The surface this binder covers is a patch of helices and loops, with charged and nonpolar side chains mixed together, on the Halobacterial output domain-containing protein from Haloarcula. Every structure and outcome here is computed, and none comes from a binding experiment.

The target sequence: MKRPVDPSTPVHIAVKETIAALEDCHPTQLGSLEMVVDGERLDAVLDAPSEELPMLFQYCGYTVSVDDTGTLCVEN

The starting nanobody: QVQLQESGGGLVQAGGSLRLSCAASGNSVSRLAVGWYRQAPGKEREFVAGINSGGTNYADSVKGRFTISRDNAKNTVYLQMNSLKPEDTAVYYCAALDYDSIADYWGQGTQVTVSS

This is the structural model for those sequences.
């Protein structure tokens, strides 16, 4: 699944809400995101140099990436 | 850092009502996604109701009886529980997802006991 990240939404929220929608649950039901990724780095990802992108991590059984166009990709 | 304090639990007869409060500090409730959970003795904790920027949602077992809402002026999220049943007996917890921090937060819990 691919979705653009709204610039007004923090990236960590976009990740949790996207996966909560896939799991048909409330985002507070998901495991702690800070256990799998640095929150400051994640929320600054859209400002990162293109050479350091995409940012990739595993969360809730999904592979999560954010690329240099601000696209969130969530795959299982 | 967000802190959550539940209140409003107690003993009530079946068919009665209670309103639980989840008072937040450290951020505005408008910047939080808040969920209510409950855990009965010997059971796993289960989702009850949630509120976020996209709206509200409820577990099937409480739809039509429970209502989640928030009051930005009091910085509090409420769970109005109507038509209570003995199977609603549990410790109720609120949990929050902070828009401004990657961390999750939990309250200490409040006991709800419904007698038949």
């Amino acid at each position: 699944m691919k979705r653009p990240v709204d610039p007004s939404t923090p990236v960590h929220i976009a990740v949790k809400e996207t996966i909560a929608a896939l799991e048909d649950c409330h985002p507070t039901q998901l495991g702690s995101l800070e256990m799998v990724v640095d929150g400051e780095r994640l929320d600054a990802v859209l400002d990162a140099p293109s050479e350091e992108l995409p940012m990739l991590f595993q969360y809730c059984g999904y592979t999560v990436s954010v690329d240099d166009t601000g696209t969130l990709c969530v795959e299982n | 850092q967000v802190q959550l304090q539940e209140s409003g639990g107690g003993l009530v007869q079946a068919g009665g009502s209670l309103r639980l409060s989840c008072a937040a500090s450290g951020n505005s409730v408008s910047r939080l996604a808040v969920g209510w959970y409950r855990q009965a003795p010997g059971k796993e904790r289960e989702f009850v109701a949630g509120i976020n920027s996209g709206g509200t949602n409820y577990a099937d077992s409480v739809k039509g009886r429970f209502t989640i809402s928030r009051d930005n002026a009091k910085n509090t999220v409420y769970l109005q529980m109507n038509s209570l049943k003995p199977e609603d007996t549990a410790v109720y917890y609120c949990a929050a997802l902070d828009y401004d921090s990657i961390a999750d937060y939990w309250g200490q819990g409040t006991q709800v006991t419904v007698s038949s």

Numbering runs sequentially along each chain, without an antibody scheme. The starting design cannot be placed reliably on the target.

What happens with G50L, which puts a branched, nonpolar side chain in the binder's CDR2? Predicted binding is weaker. Leucine adds bulk and restricts the backbone, but neither version docks convincingly, so no contact accounts for the loss.

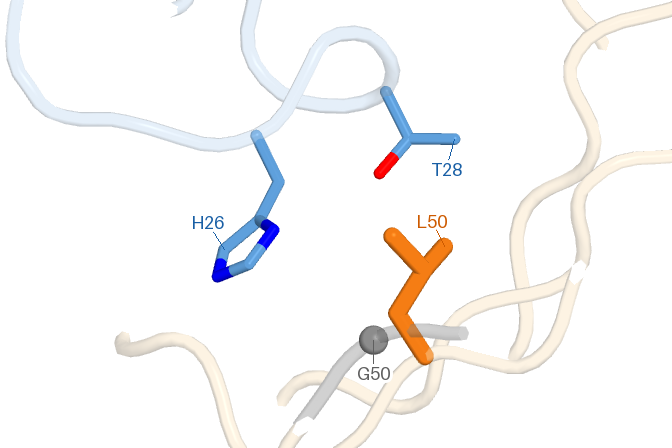
G50L near the target's His26 and Thr28, with the old side chain in gray, the new one in orange and target residues in blue. Each close-up shows one of several predicted models, with close polar atoms joined by dashes; the text goes by what most predictions agree on, which may be fewer bonds.

How does A96Q fare, bringing a longer, polar side chain to the base of CDR3? It is computed to be unfavorable. The binder's position remains uncertain, and so does the cause.

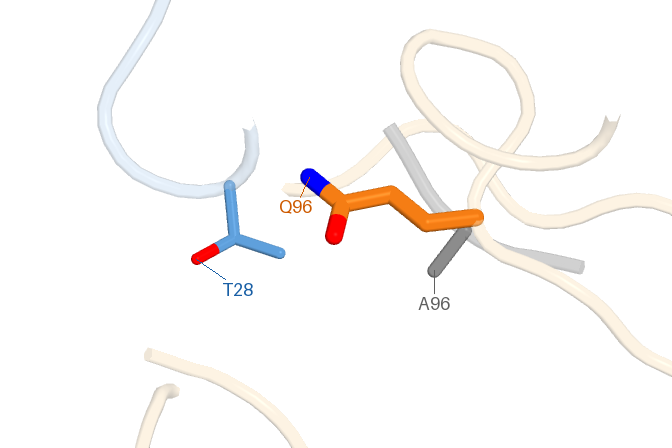
A96Q near the target's Thr28, with the old binder laid onto the new pose.

What about Y99T, trading an aromatic ring in CDR3 for a small hydroxyl-bearing side chain? The change is predicted to be tolerated, with no real gain. With no settled interface, this says little about the ring's value, and the starting design stays.

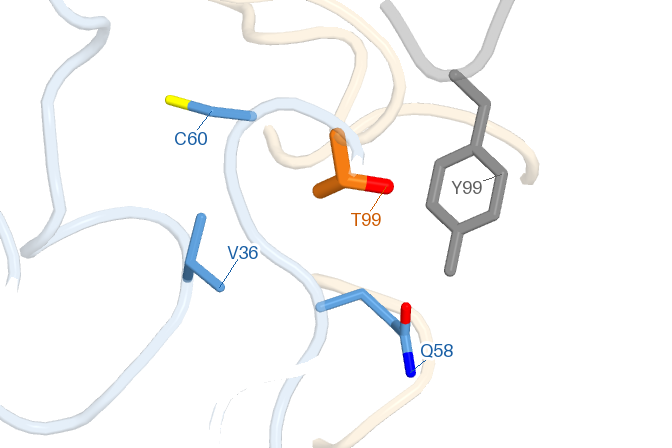
Y99T near the target's Val36, Gln58 and Cys60, with the old binder laid onto the new pose.

What do L97I and D104Y do together in CDR3? The pair is predicted to be damaging. One reshapes a nonpolar side chain and the other replaces an acid with a ring, but there are no trustworthy contacts, and neither can be blamed alone.

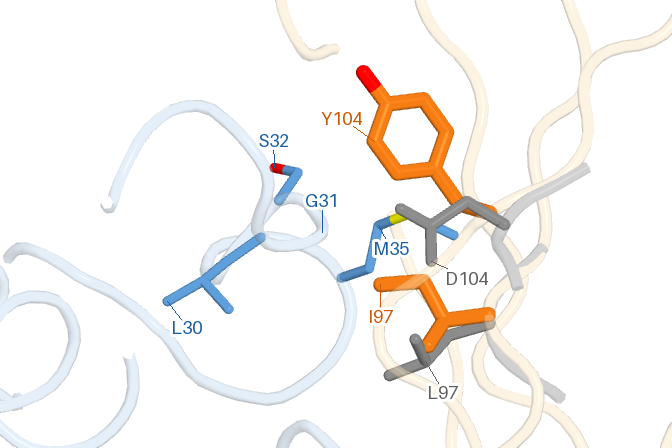
L97I and D104Y near the target's Leu30, Gly31, Ser32 and Met35, with the old binder laid onto the new pose.

And L97Q, which makes that leucine polar but leaves it uncharged? Predicted binding is about the same. The binder still finds no definite placement, and the change is not kept.

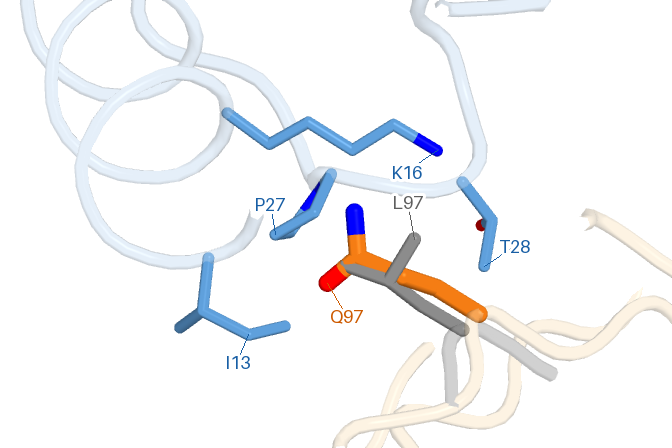
L97Q with the target's Ile13, Lys16, Pro27 and Thr28.

How does I102H do, placing a polar ring further along CDR3? It is computed to be unfavorable. Again the docking is too uncertain to supply a reason.

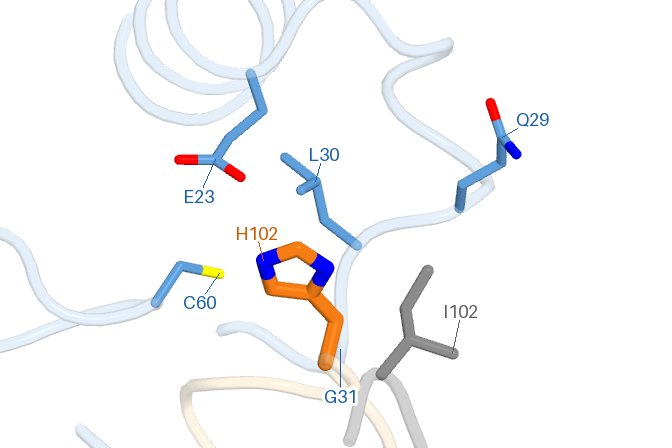
I102H near the target's Glu23, Gln29, Leu30, Gly31 and Cys60, with the old binder laid onto the new pose.

What follows from N52Y in CDR2 combined with L97E in CDR3? Predicted binding is far stronger, and this becomes the best design so far. A credible pose now appears. The binder's Tyr52 rests against the target's His26 and Pro27, whose rings suit an aromatic partner, while its Glu97 lies along the target's Lys16 and forms a salt bridge with it. Since neutral glutamine achieved nothing at 97, the charge may matter, but the two changes arrive together and the credit cannot be divided.

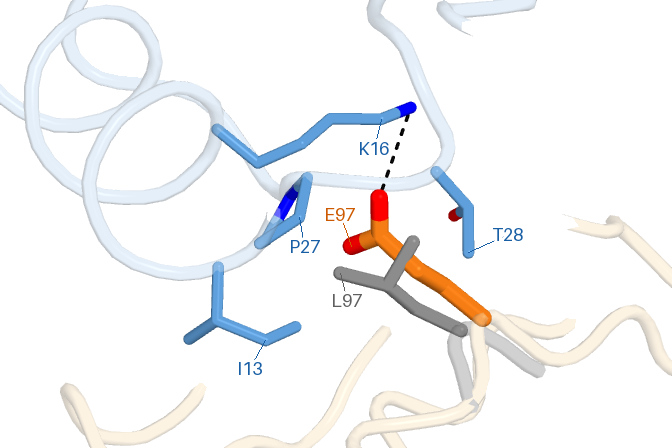
L97E with the target's Ile13, Lys16, Pro27 and Thr28.

With both carried forward, what is the effect of I102M and A103V in CDR3? Together they are predicted to be damaging. The binder's Ile102 touches the target's Leu33, Glu34 and Gly39, and methionine keeps these while also reaching His12. Valine at 103, like alanine, only grazes the target's Glu34. However, the binder's Asp98 loses its backbone hydrogen bond to the target's His12, and its Tyr99 leaves the target's Pro10, suggesting that the new side chains shift the loop.

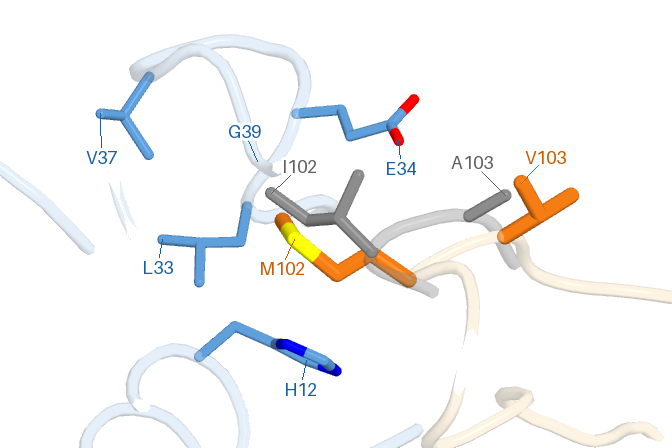
I102M and A103V with the target's His12, Leu33, Glu34, Val37 and Gly39.

What does S53D do in CDR2? It is computed to be highly unfavorable. The binder's Ser53 hydrogen bonds to the target's Glu17, whereas with aspartate the whole pose becomes unreliable. The likely reason is that a hydrogen bond donor has given way to a negative charge facing another negative charge.

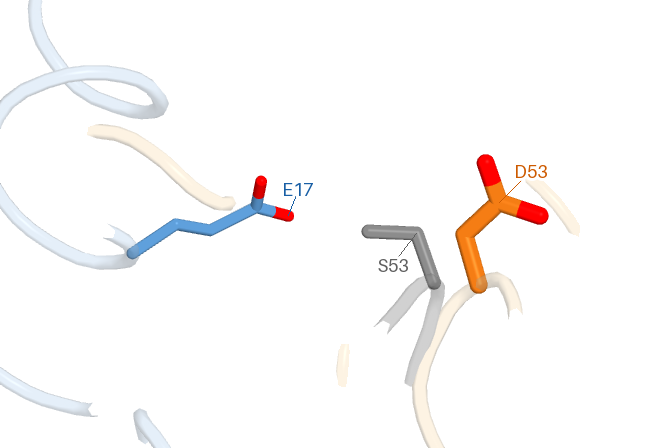
S53D beside the target's Glu17, with the variant laid onto the earlier design's pose.

How does the CDR3 loop take I102P? The change is predicted to be advantageous and joins the best design so far. Proline gives up isoleucine's contacts with the target's Leu33 and Glu34, keeps Gly39 and gains His12. Its compact ring may fit this spot better, or its restricted backbone may hold the loop in a useful shape.

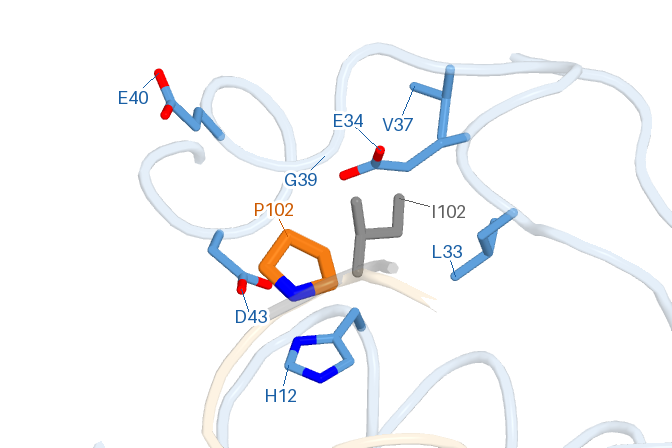
I102P with the target's His12, Leu33, Glu34, Gly39 and neighboring residues.

And P102Y, putting a large aromatic side chain at the same position? Predicted binding is weaker, so proline stays. Tyrosine retains the target's His12 and Gly39, spreads to Glu34, Glu40 and Asp43, and hydrogen bonds to Asp43 and the Gly39 backbone. The binder's Asn57 also meets the target's Cys25. Yet the backbone bond from the binder's Asp98 to the target's His12 disappears, so the loop's shape may matter more than the added contacts.

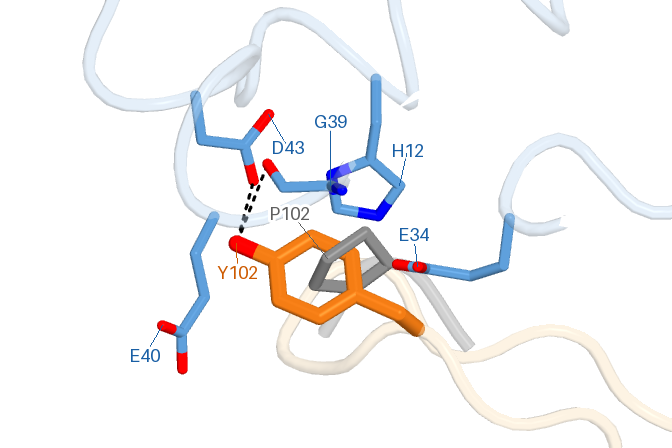
P102Y with the target's His12, Glu34, Gly39, Glu40 and Asp43.

What comes of I51N, a nonpolar-to-polar change in CDR2? It is predicted to be severely damaging in this design. The binder's Ile51 makes a backbone hydrogen bond to the target's His26, and with asparagine the complex can no longer be placed with confidence. Asparagine offers the same backbone atoms, so that bond alone does not explain the result.

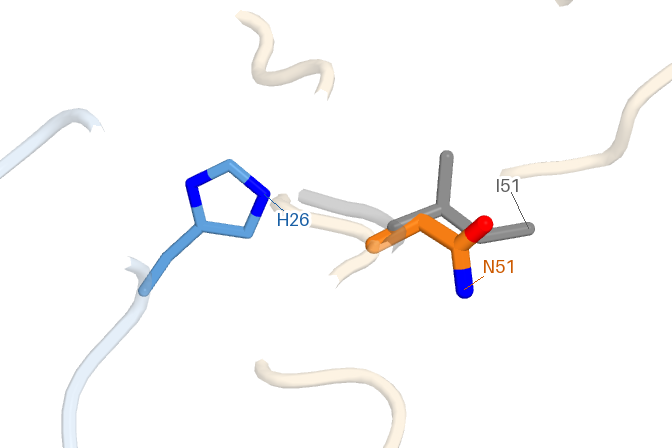
I51N beside the target's His26, with the variant laid onto the earlier design's pose.

What about N57K, adding a positive charge to CDR2? This is computed to be favorable, and it is carried forward. The binder's Asn57 touches only the target's His26. Lysine keeps that contact, lies against Cys25 and forms a salt bridge with Asp24, so its length and charge both appear to suit this acidic loop.

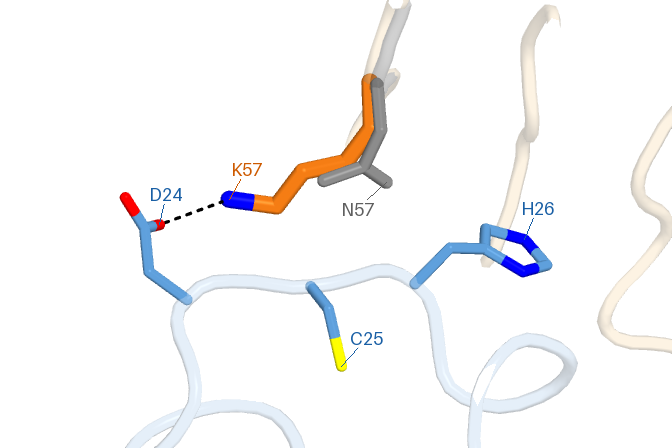
N57K with the target's Asp24, Cys25 and His26.

How do V34M in CDR1 and D98E in CDR3 fare, each lengthening a side chain while keeping its character? Predicted binding is much weaker. Both positions keep their backbone hydrogen bonds, 34 to the target's His26 and 98 to its His12. The binder's Ala33 does lose touch with the target's Pro27, but that hardly explains so large a drop, and the two changes cannot be separated.

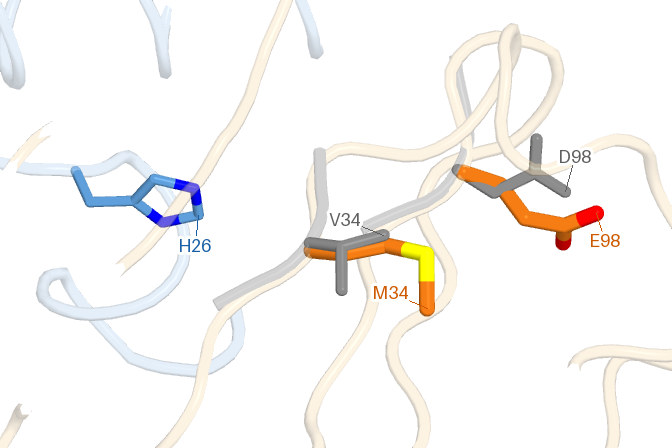
V34M and D98E, with the target's His26 drawn.

What is the result of Y99G with P102L in CDR3? The combination is computed to be unfavorable. The binder's Tyr99 lies against the target's Pro10 and Ile13 and bonds through its backbone to His12, while glycine only brushes them. Leucine at 102 adds the target's Leu33, Glu34 and Val37 to proline's contacts.

Elsewhere, the binder's Leu32 and Glu97 meet the target's Ile13, and its Lys57 gains a hydrogen bond to the target's Asp24 backbone but leaves His26. Glu97 also parts from the target's Lys16, breaking the salt bridge. Either change could have loosened the loop.

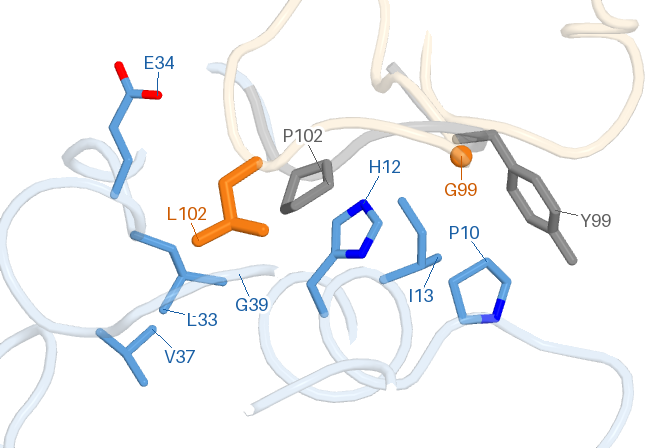
Y99G and P102L with the target's Pro10, His12, Ile13, Leu33 and neighboring residues.

What does I51N do now that the binder carries Lys57? This time it is predicted to be tolerated, bringing no clear gain, and isoleucine stays. The backbone bond to the target's His26 survives. The binder's Tyr52, Ala95 and Glu97 gain contact with the target's Glu17, Thr28 and Ile13 respectively, while its Ala33 leaves the target's Pro27 and its Tyr52 and Lys57 leave His26. Lys57 is the only difference from the earlier I51N trial, so it may steady the pose enough to absorb the change.

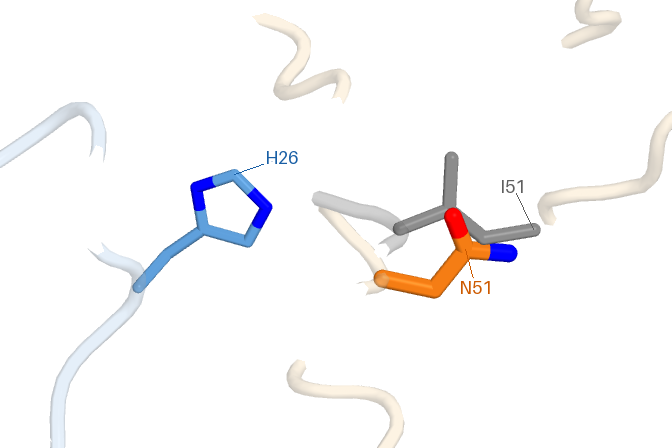
I51N beside the target's His26.

The best design overall carries N52Y, N57K, L97E and I102P. Its predicted binding is far stronger than the start's, with moderate confidence in the modelled interface.

Its sequence: QVQLQESGGGLVQAGGSLRLSCAASGNSVSRLAVGWYRQAPGKEREFVAGIYSGGTKYADSVKGRFTISRDNAKNTVYLQMNSLKPEDTAVYYCAAEDYDSPADYWGQGTQVTVSS

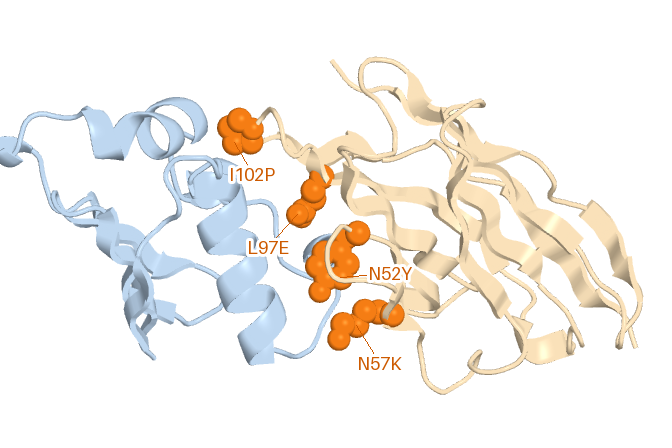
The whole final complex, with the target in pale blue, the binder in pale orange and the side chains that differ from the start as orange spheres.

What, then, does this target want from a binder? Around its His26 and Pro27, the predictions favor an aromatic residue at binder position 52, supported by Ala33 and by backbone hydrogen bonds from Val34 and Ile51. The binder's framework residues Tyr37 and Phe47 extend this patch to the target's Thr28 and Gln29. The predictions also favor matched charges: lysine at 57 for the target's Asp24, and acids at 97 and 104 for its Lys16, although neither acid was isolated in a trial. Position 53 suits a small, neutral donor facing the target's Glu17.

At the target's His12, the favored design offers backbone hydrogen bonds from Asp98, Tyr99 and Ser101, with the Tyr99 ring against the target's Pro10 and Ile13 and a compact proline at 102. The predictions argue against an acid at 53, against lengthening 34 and 98 together, against asparagine at 51 without Lys57, and against larger side chains at 102, even when they touch more of the target.